Designing a nanobody against bacterial ribonuclease H

A tryptophan marks this site on ribonuclease H, the enzyme that cuts the RNA strand of RNA–DNA hybrids. It sits in a loop beside a helix that displays a histidine among several acidic residues. The binder is a 112-residue nanobody. All structures and binding changes here come from computation, and none has been measured.

Target sequence: MKKIDVFTDGACKGNPGPGGWGVLLRMGPHEKEMSGRDPETTNNRMEMTAVIKALNALTEPCEVTLHTDSRYVIDGITKWVHGWKKKGWVNASKQPVRNADLWHDLIEAVARHRVQWEWVRGHSGHPENERVDQLASDAAQSAS

Starting nanobody: EVQLVESGGGLVQAGGSLRLSCVASGIISGKRAQAWYRQPPGNERDWVATINRRRTYYADSVKGRFTVSRDNAKNTLYLQMNSLEPEDTATYYCWDFKHEIWGQGTLVTVSS

The predicted pose of the binder on its target:
């Protein structure tokens, strides 16, 4: 199974507002950057979209170390989804779980790989995080 | 203002089929996900299926029997329900993730 480092970030001007996502894929000496935009979204949706897009870009099962500064993504996929599945994807207010559409996408994308999550403190000088932050921010700027 | 209207419910014998429709009226801006939920009598609302662009997702209880689809030109979400069981008896609701609204529901009763 190939070993890949994945770095992701999302950005949004306003919340909701124009947003962008950025990805860096690294396998040994090889790197690939990806980004995209959404004219009306939220920061959490862009953080989730970055991860989904990164994992779906992998054409075979991989051992992935996924670096993100999003506690929302990590806590959701590692903790909250268990309860949501058990309760039929309805929250305590008896409404559909917020962003359930993207949670379904993320669960499917994660299931294709062996993913290890690495939380990165935002704006702490981590070069790869700064690089994907710039990709996401540039995409969000262009989404206006 | 966006409204969702479900239709196609009714009484059907076990093993039968029904096709539900959910028509959106008003301004719909297109490509966000939509879902079906159902509420069995005396129970909480429960997820059935989601369609997000070309991806579809199903609750374990309906996999292989139900198919969600949509026709964007008609602003209509569909649920094809095959091999119906008495446990599928519920009021079925559609949900639009962008506008965060429900339809009024359509009742499906499956008799043994």
């Amino acid at each position: 199974m190939k070993k890949i480092d994945v770095f992701t970030d999302g950005a949004c001007k306003g919340n909701p507002g124009p947003g962008g996502w950025g990805v860096l894929l690294r396998m040994g000496p090889h790197e690939k950057e990806m980004s995209g935009r959404d004219p009306e979204t939220t920061n959490n949706r862009m953080e989730m979209t970055a991860v989904i897009k990164a994992l779906n870009a992998l054409t075979e099962p991989c051992e992935v170390t996924l670096h993100t500064d999003s506690r929302y993504v990590i806590d959701g996929i590692t903790k909250w989804v268990h309860g949501w599945k058990k309760k039929g994807w309805v929250n305590a207010s008896k409404q559909p779980v917020r962003n359930a559409d993207l949670w379904h996408d993320l669960i499917e994308a994660v299931a294709r790989h062996r993913v290890q999550w690495e939380w990165v403190r935002g704006h702490s000088g981590h070069p790869e995080n700064e690089r994907v932050d710039q990709l996401a921010s540039d995409a969000a700027q262009s989404a206006s | 203002e966006v409204q969702l209207v479900e239709s196609g419910g009714g009484l059907v014998q076990a093993g039968g089929s029904l096709r539900l429709s959910c028509v959106a009226s008003g301004i719909i801006s297109g490509k966000r996900a939509q879902a079906w939920y159902r509420q069995p009598p005396g129970n909480e609302r429960d997820w059935v299926a989601t369609i997000n662009r070309r991806r579809t997702y199903y609750a374990d209880s309906v996999k292989g029997r139900f198919t969600v689809s949509r026709d964007n030109a008609k602003n209509t979400l569909y649920l094809q329900m095959n091999s119906l069981e008495p446990e599928d008896t519920a009021t079925y609701y559609c949900w639009d993730f962008k506008h965060e609204i429900w339809g009024q529901g359509t009742l499906v009763t499956v008799s043994s």

Numbering is sequential along each chain and follows no antibody convention. At the start, the binder's framework holds the target's loop: Y37 and W47 meet the target's W89, E44 pairs with its K94, and W102 rests on its P96. The CDRs mostly face the target's helix, from A100 to E108. Each variant is made from the current lead, initially this starting design, and compared with it.

1. F97R replaces a CDR3 phenylalanine that packs against the target's A100 and D101. Predicted binding is greatly reduced, and the starting design stays the lead. The variant has no reliable placement on the target. Arginine might seem a natural partner for an aspartate, but a flexible, charged chain is probably a poor substitute for a flat ring lying on the helix.

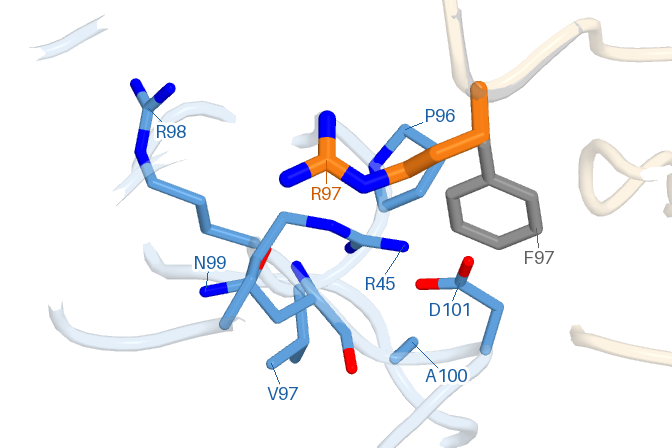
F97R is laid onto the earlier design's pose near the target's A100 and D101, with the old side chain gray, the new one orange and target residues blue. Here and below, any dashes link polar atoms that lie close in one sampled model; the description keeps to bonds found in a majority of the models.

2. N52P and Y57H both alter CDR2. N52 hydrogen-bonds to the target's D105, while Y57 lies across H104, D105 and E108 and hydrogen-bonds to both acids. The variant ranks far worse and is dropped. P52 only grazes D101 and D105, and H57 keeps H104 and the bond to D105 but loses E108. Proline cannot donate a hydrogen bond and histidine covers less helix, so either edit could be responsible.

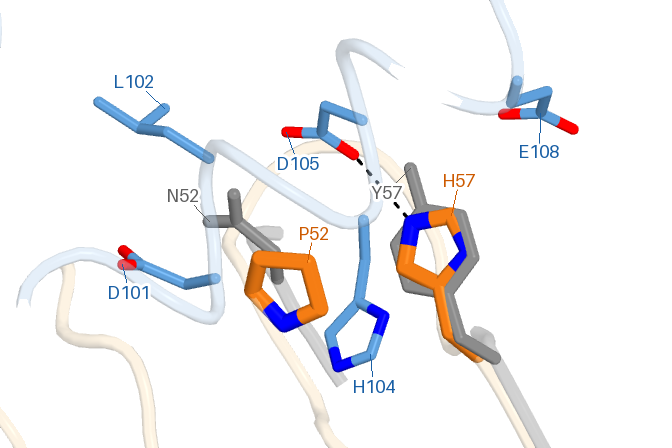
N52P and Y57H are shown with the target's D101, H104, D105 and E108.

3. N52S and R55S shorten two CDR2 side chains: the asparagine bonded to the target's D105, and an arginine that just brushes N56, D105 and E108. Together they are predicted to boost binding, and this variant becomes the current lead. S52 keeps the hydrogen bond and adds packing on D101, while S55 remains peripheral. The binder's T50 also reaches D101, and its R53 forms a salt bridge with the target's D38. Smaller side chains may let CDR2 settle onto the helix, though neither edit can be credited alone.

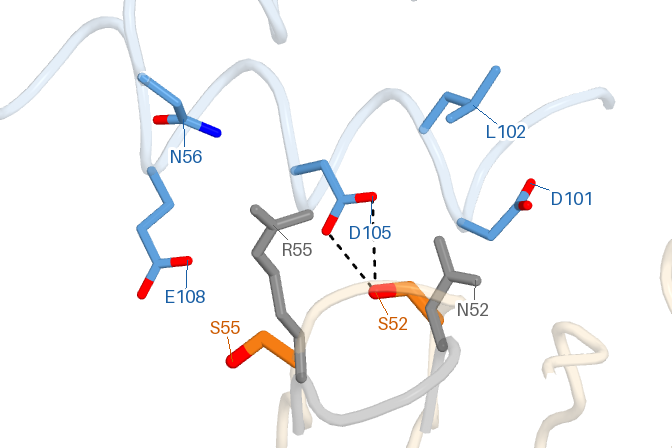
N52S and R55S are shown near the target's N56, D101, D105 and E108.

4. Y57N swaps the CDR2 tyrosine that covers the target's H104, D105 and E108 for a small amide. The variant is predicted to bind much more weakly and is set aside. No trustworthy complex emerges. Asparagine can still make hydrogen bonds, but it likely lacks the reach and surface to span these residues.

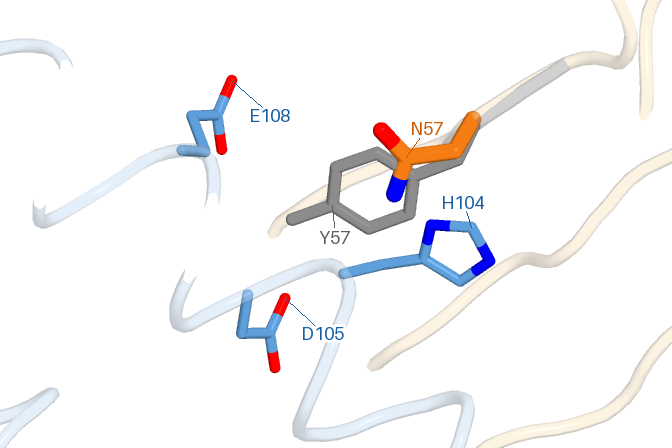
Y57N is overlaid on the earlier design's pose beside the target's H104, D105 and E108.

5. W95M and F97V replace two CDR3 aromatics, W95 resting on the target's P96 and F97 on its A100 and D101. The pair is predicted to diminish binding sharply, so the current lead stands. The binder's position becomes uncertain. Both replacements are hydrophobic, which suggests that greasiness cannot stand in for ring shape and size at one or both positions.

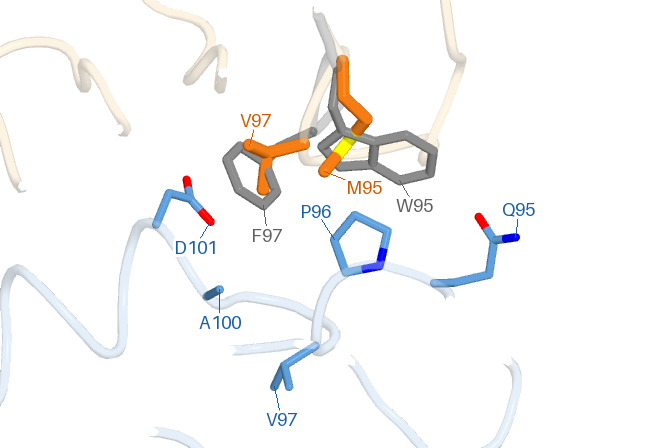
W95M and F97V are placed on the earlier design's pose near the target's P96, A100 and D101.

6. F97Y adds a hydroxyl to the CDR3 ring that sits on the target's A100 and D101. Predicted binding is improved, and Y97 is carried forward in the current lead. The tyrosine packs on the same residues and makes no new hydrogen bond, so the contacts do not explain the gain. A ring with a polar tip may simply suit these charged surroundings.

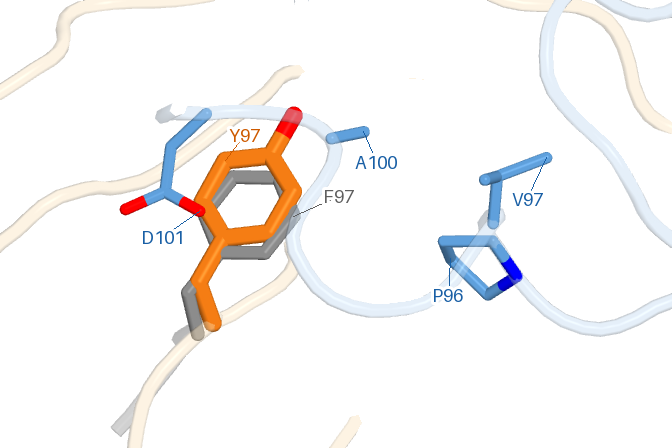
F97Y is shown with the target's P96, V97, A100 and D101.

7. Y57L puts a branched hydrocarbon in place of the tyrosine that packs on the target's H104, D105 and E108 and bonds to the acids. This variant ranks far worse and is not kept. Leucine still touches H104 and E108, but the hydrogen bonds and the contact with D105 are gone. The binder's R54 also loses its packing and salt bridge with D105. Taken with Y57N, this suggests that the position needs both a broad surface and a hydrogen-bond donor.

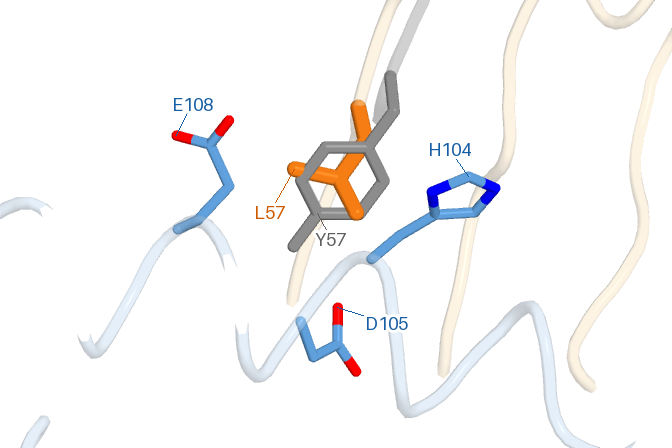
Y57L is shown against the target's H104, D105 and E108.

8. R53Y removes the CDR2 arginine paired with the target's D38, and Y97H shrinks the ring on A100 and D101. Predicted binding is reduced, and neither edit is retained. Y53 hydrogen-bonds to the target's R45, H97 keeps the tyrosine's partners, and the binder's K98 takes over D38. However, the binder's W47 loses its packing and backbone hydrogen bond with the target's G88. That loosened hold on the loop may account for the decline, but it cannot be traced to one edit.

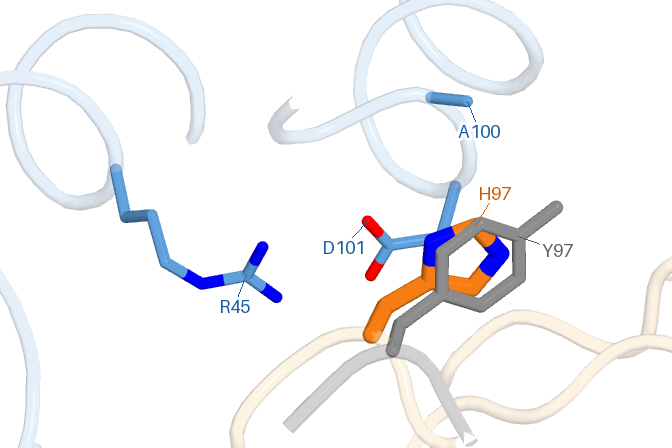
Y97H is shown with the target's R45, A100 and D101.

9. S52T adds a methyl group to the CDR2 serine that hydrogen-bonds to the target's D105. The variant is predicted to bind more weakly, so serine stays. Threonine preserves the bond and packs on D101 and D105, but the binder's R53 loses its salt bridge to the target's D38. The branch may nudge CDR2 out of its preferred position.

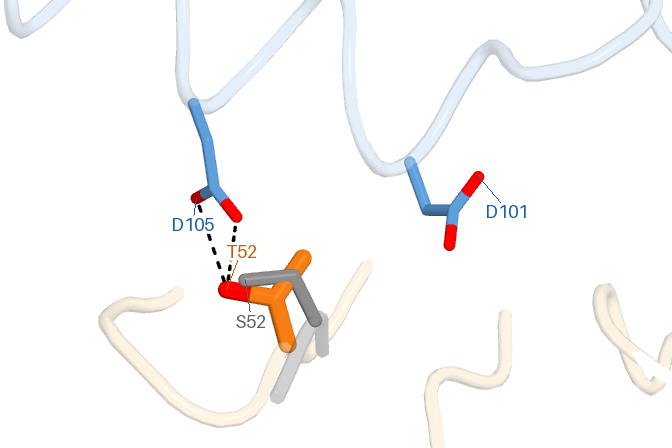
S52T is shown beside the target's D101 and D105.

10. S55E changes a CDR2 serine that scarcely meets the target's D105 and E108, and Y97P replaces the CDR3 tyrosine on A100 and D101. The combination ranks far worse and is discarded. It yields no dependable binding arrangement. Glutamate would bring negative charge toward an acidic patch, while proline removes the aromatic face and constrains the backbone. Either could be enough.

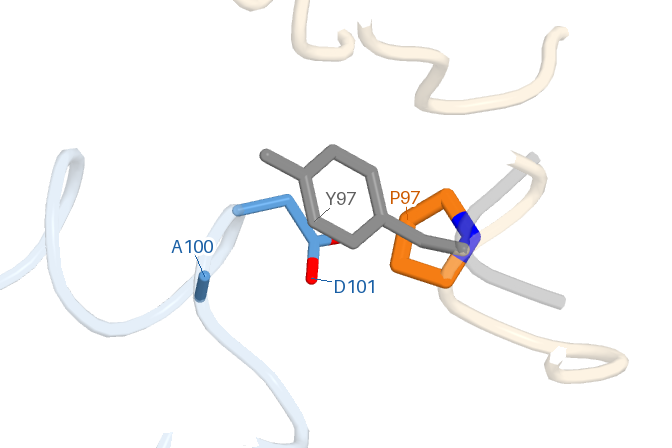
Y97P is shown with the target's A100 and D101.

11. S52Y introduces a large ring where serine bonds to the target's D105. It is predicted to diminish binding greatly, leaving the current lead in place. The model cannot position this variant with confidence. Tyrosine also has a hydroxyl, but holds it much farther from the backbone, and the ring probably crowds the helix.

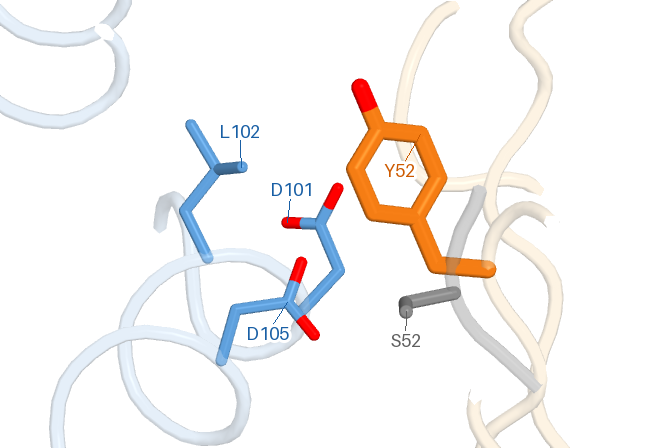
S52Y is shown near the target's D101, L102 and D105.

12. A33G trims a CDR1 alanine that packs on the target's D101. R54I replaces a CDR2 arginine that packs on and forms a salt bridge with D105, but also lies near the target's positively charged K53. This variant is predicted to bind more tightly and becomes the current lead. The G33 backbone hydrogen-bonds to D101, and I54 packs on D105 without the charge conflict. The binder's S52 packs on D101 and its R32 on the target's R45, despite their like charges. A closer approach to D101, relief of repulsion from K53, or both may explain the gain. It comes even though the binder's R53 loses its salt bridge with D38 and Y57 its hydrogen bond to E108.

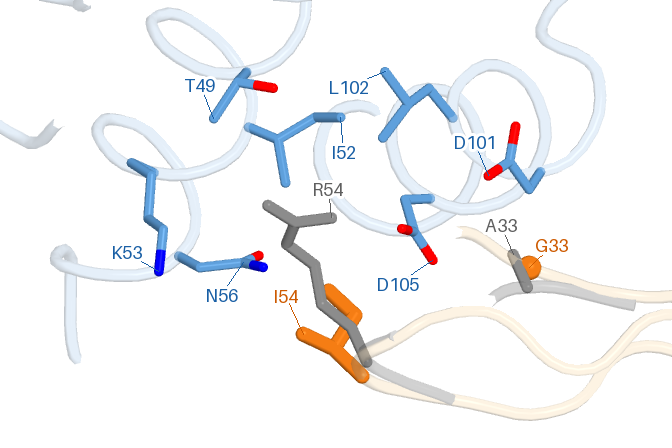
A33G and R54I are shown with the target's K53, D101 and D105.

13. G33K puts a long side chain on the glycine whose backbone bonds to the target's D101. S52N restores asparagine where serine contacts D101 and D105. Predicted binding is much reduced, and the current lead is retained. There is no convincing model of the complex. Since the starting design accommodates N52, lysine crowding D101 is the likelier culprit, though the edits are not separated.

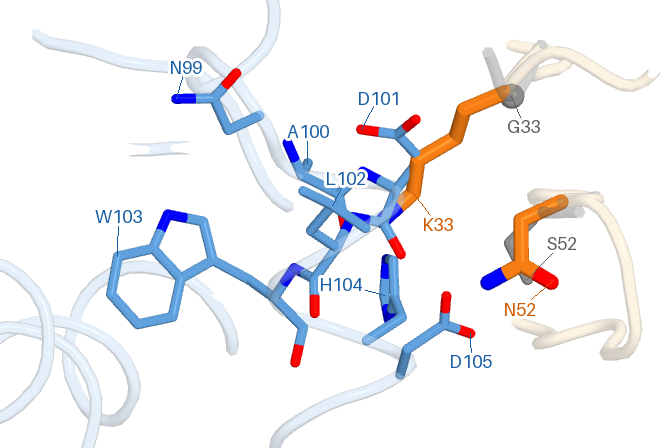
G33K and S52N are laid onto the earlier design's pose along the target's helix around D101 and D105.

14. S52Y and Y57F enlarge the serine on the target's D101 and D105 and strip the hydroxyl from the tyrosine on H104, D105 and E108. The variant ranks far worse and goes no further. Y52 packs on D101, L102 and D105, and F57 on H104 and E108, but neither hydrogen-bonds to D105. Losing those bonds probably matters, although S52Y is already very costly alone, so the hydroxyl's own contribution remains unclear.

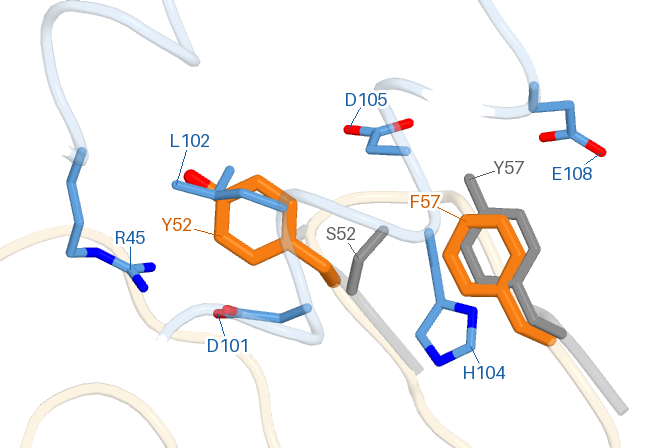
S52Y and Y57F are shown with the target's D101, L102, H104, D105 and E108.

15. S52R and Y57D place charges at the two CDR2 positions that hydrogen-bond to the target's D105, the serine also touching D101 and the tyrosine H104 and E108. The variant is predicted to bind far more weakly and is not adopted. R52 packs along the helix and forms salt bridges with D105 and E108, while D57 retains only H104, to which it hydrogen-bonds. The binder's Y37 also stops packing on the target's V90. The new salt bridges apparently cannot offset some mix of added bulk, the missing ring and an acid placed near acids.

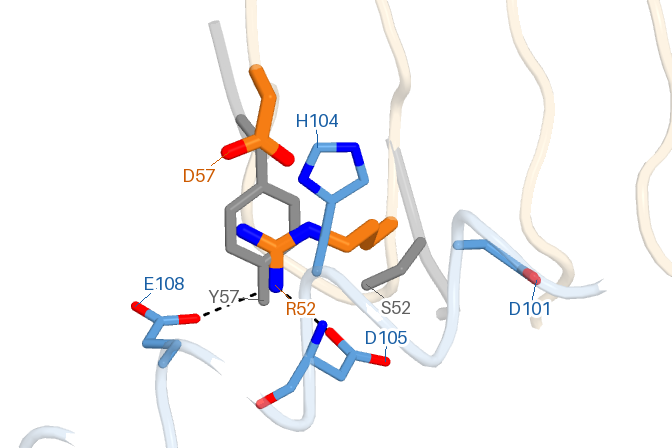
S52R and Y57D are shown with the target's D101, H104, D105 and E108.

The best design overall is variant 12, which carries A33G, N52S, R54I, R55S and F97Y. It ranks far better than the start, and its interface is predicted with confidence.

Final nanobody: EVQLVESGGGLVQAGGSLRLSCVASGIISGKRGQAWYRQPPGNERDWVATISRISTYYADSVKGRFTVSRDNAKNTLYLQMNSLEPEDTATYYCWDYKHEIWGQGTLVTVSS

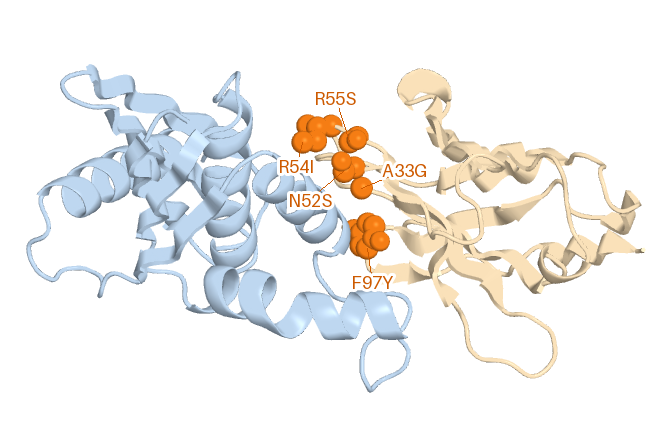
The whole final complex is shown with the target pale blue, the binder pale orange and the side chains that differ from the start as orange spheres.

On the target's helix, the predictions favor two tyrosines with small residues between them. The binder's Y97 covers A100 and D101, and its Y57 spans H104 to E108 while bonding to D105. Position 52 does best with serine, which bonds to D105 without bulk. Glycine at 33, isoleucine at 54 and serine at 55 belong to the favored design, though each arrives with another edit.

On the target's loop, the modelled interface relies on the binder's Y37 and W47 around G88 to V90, and on W95 and W102 against P96. The binder's E44, K98 and E100 pair with the target's K94, E40 and R98. Of these binder positions only 95 is varied, and never alone, so their importance is inferred from structure.

The predictions argue against non-aromatic residues at 57 or 97, bulk at 52 and probably at 33, and adding positive charge merely because the helix is acidic. They favor a close fit and well-placed hydrogen bonds to the target's D101 and D105 over extra salt bridges.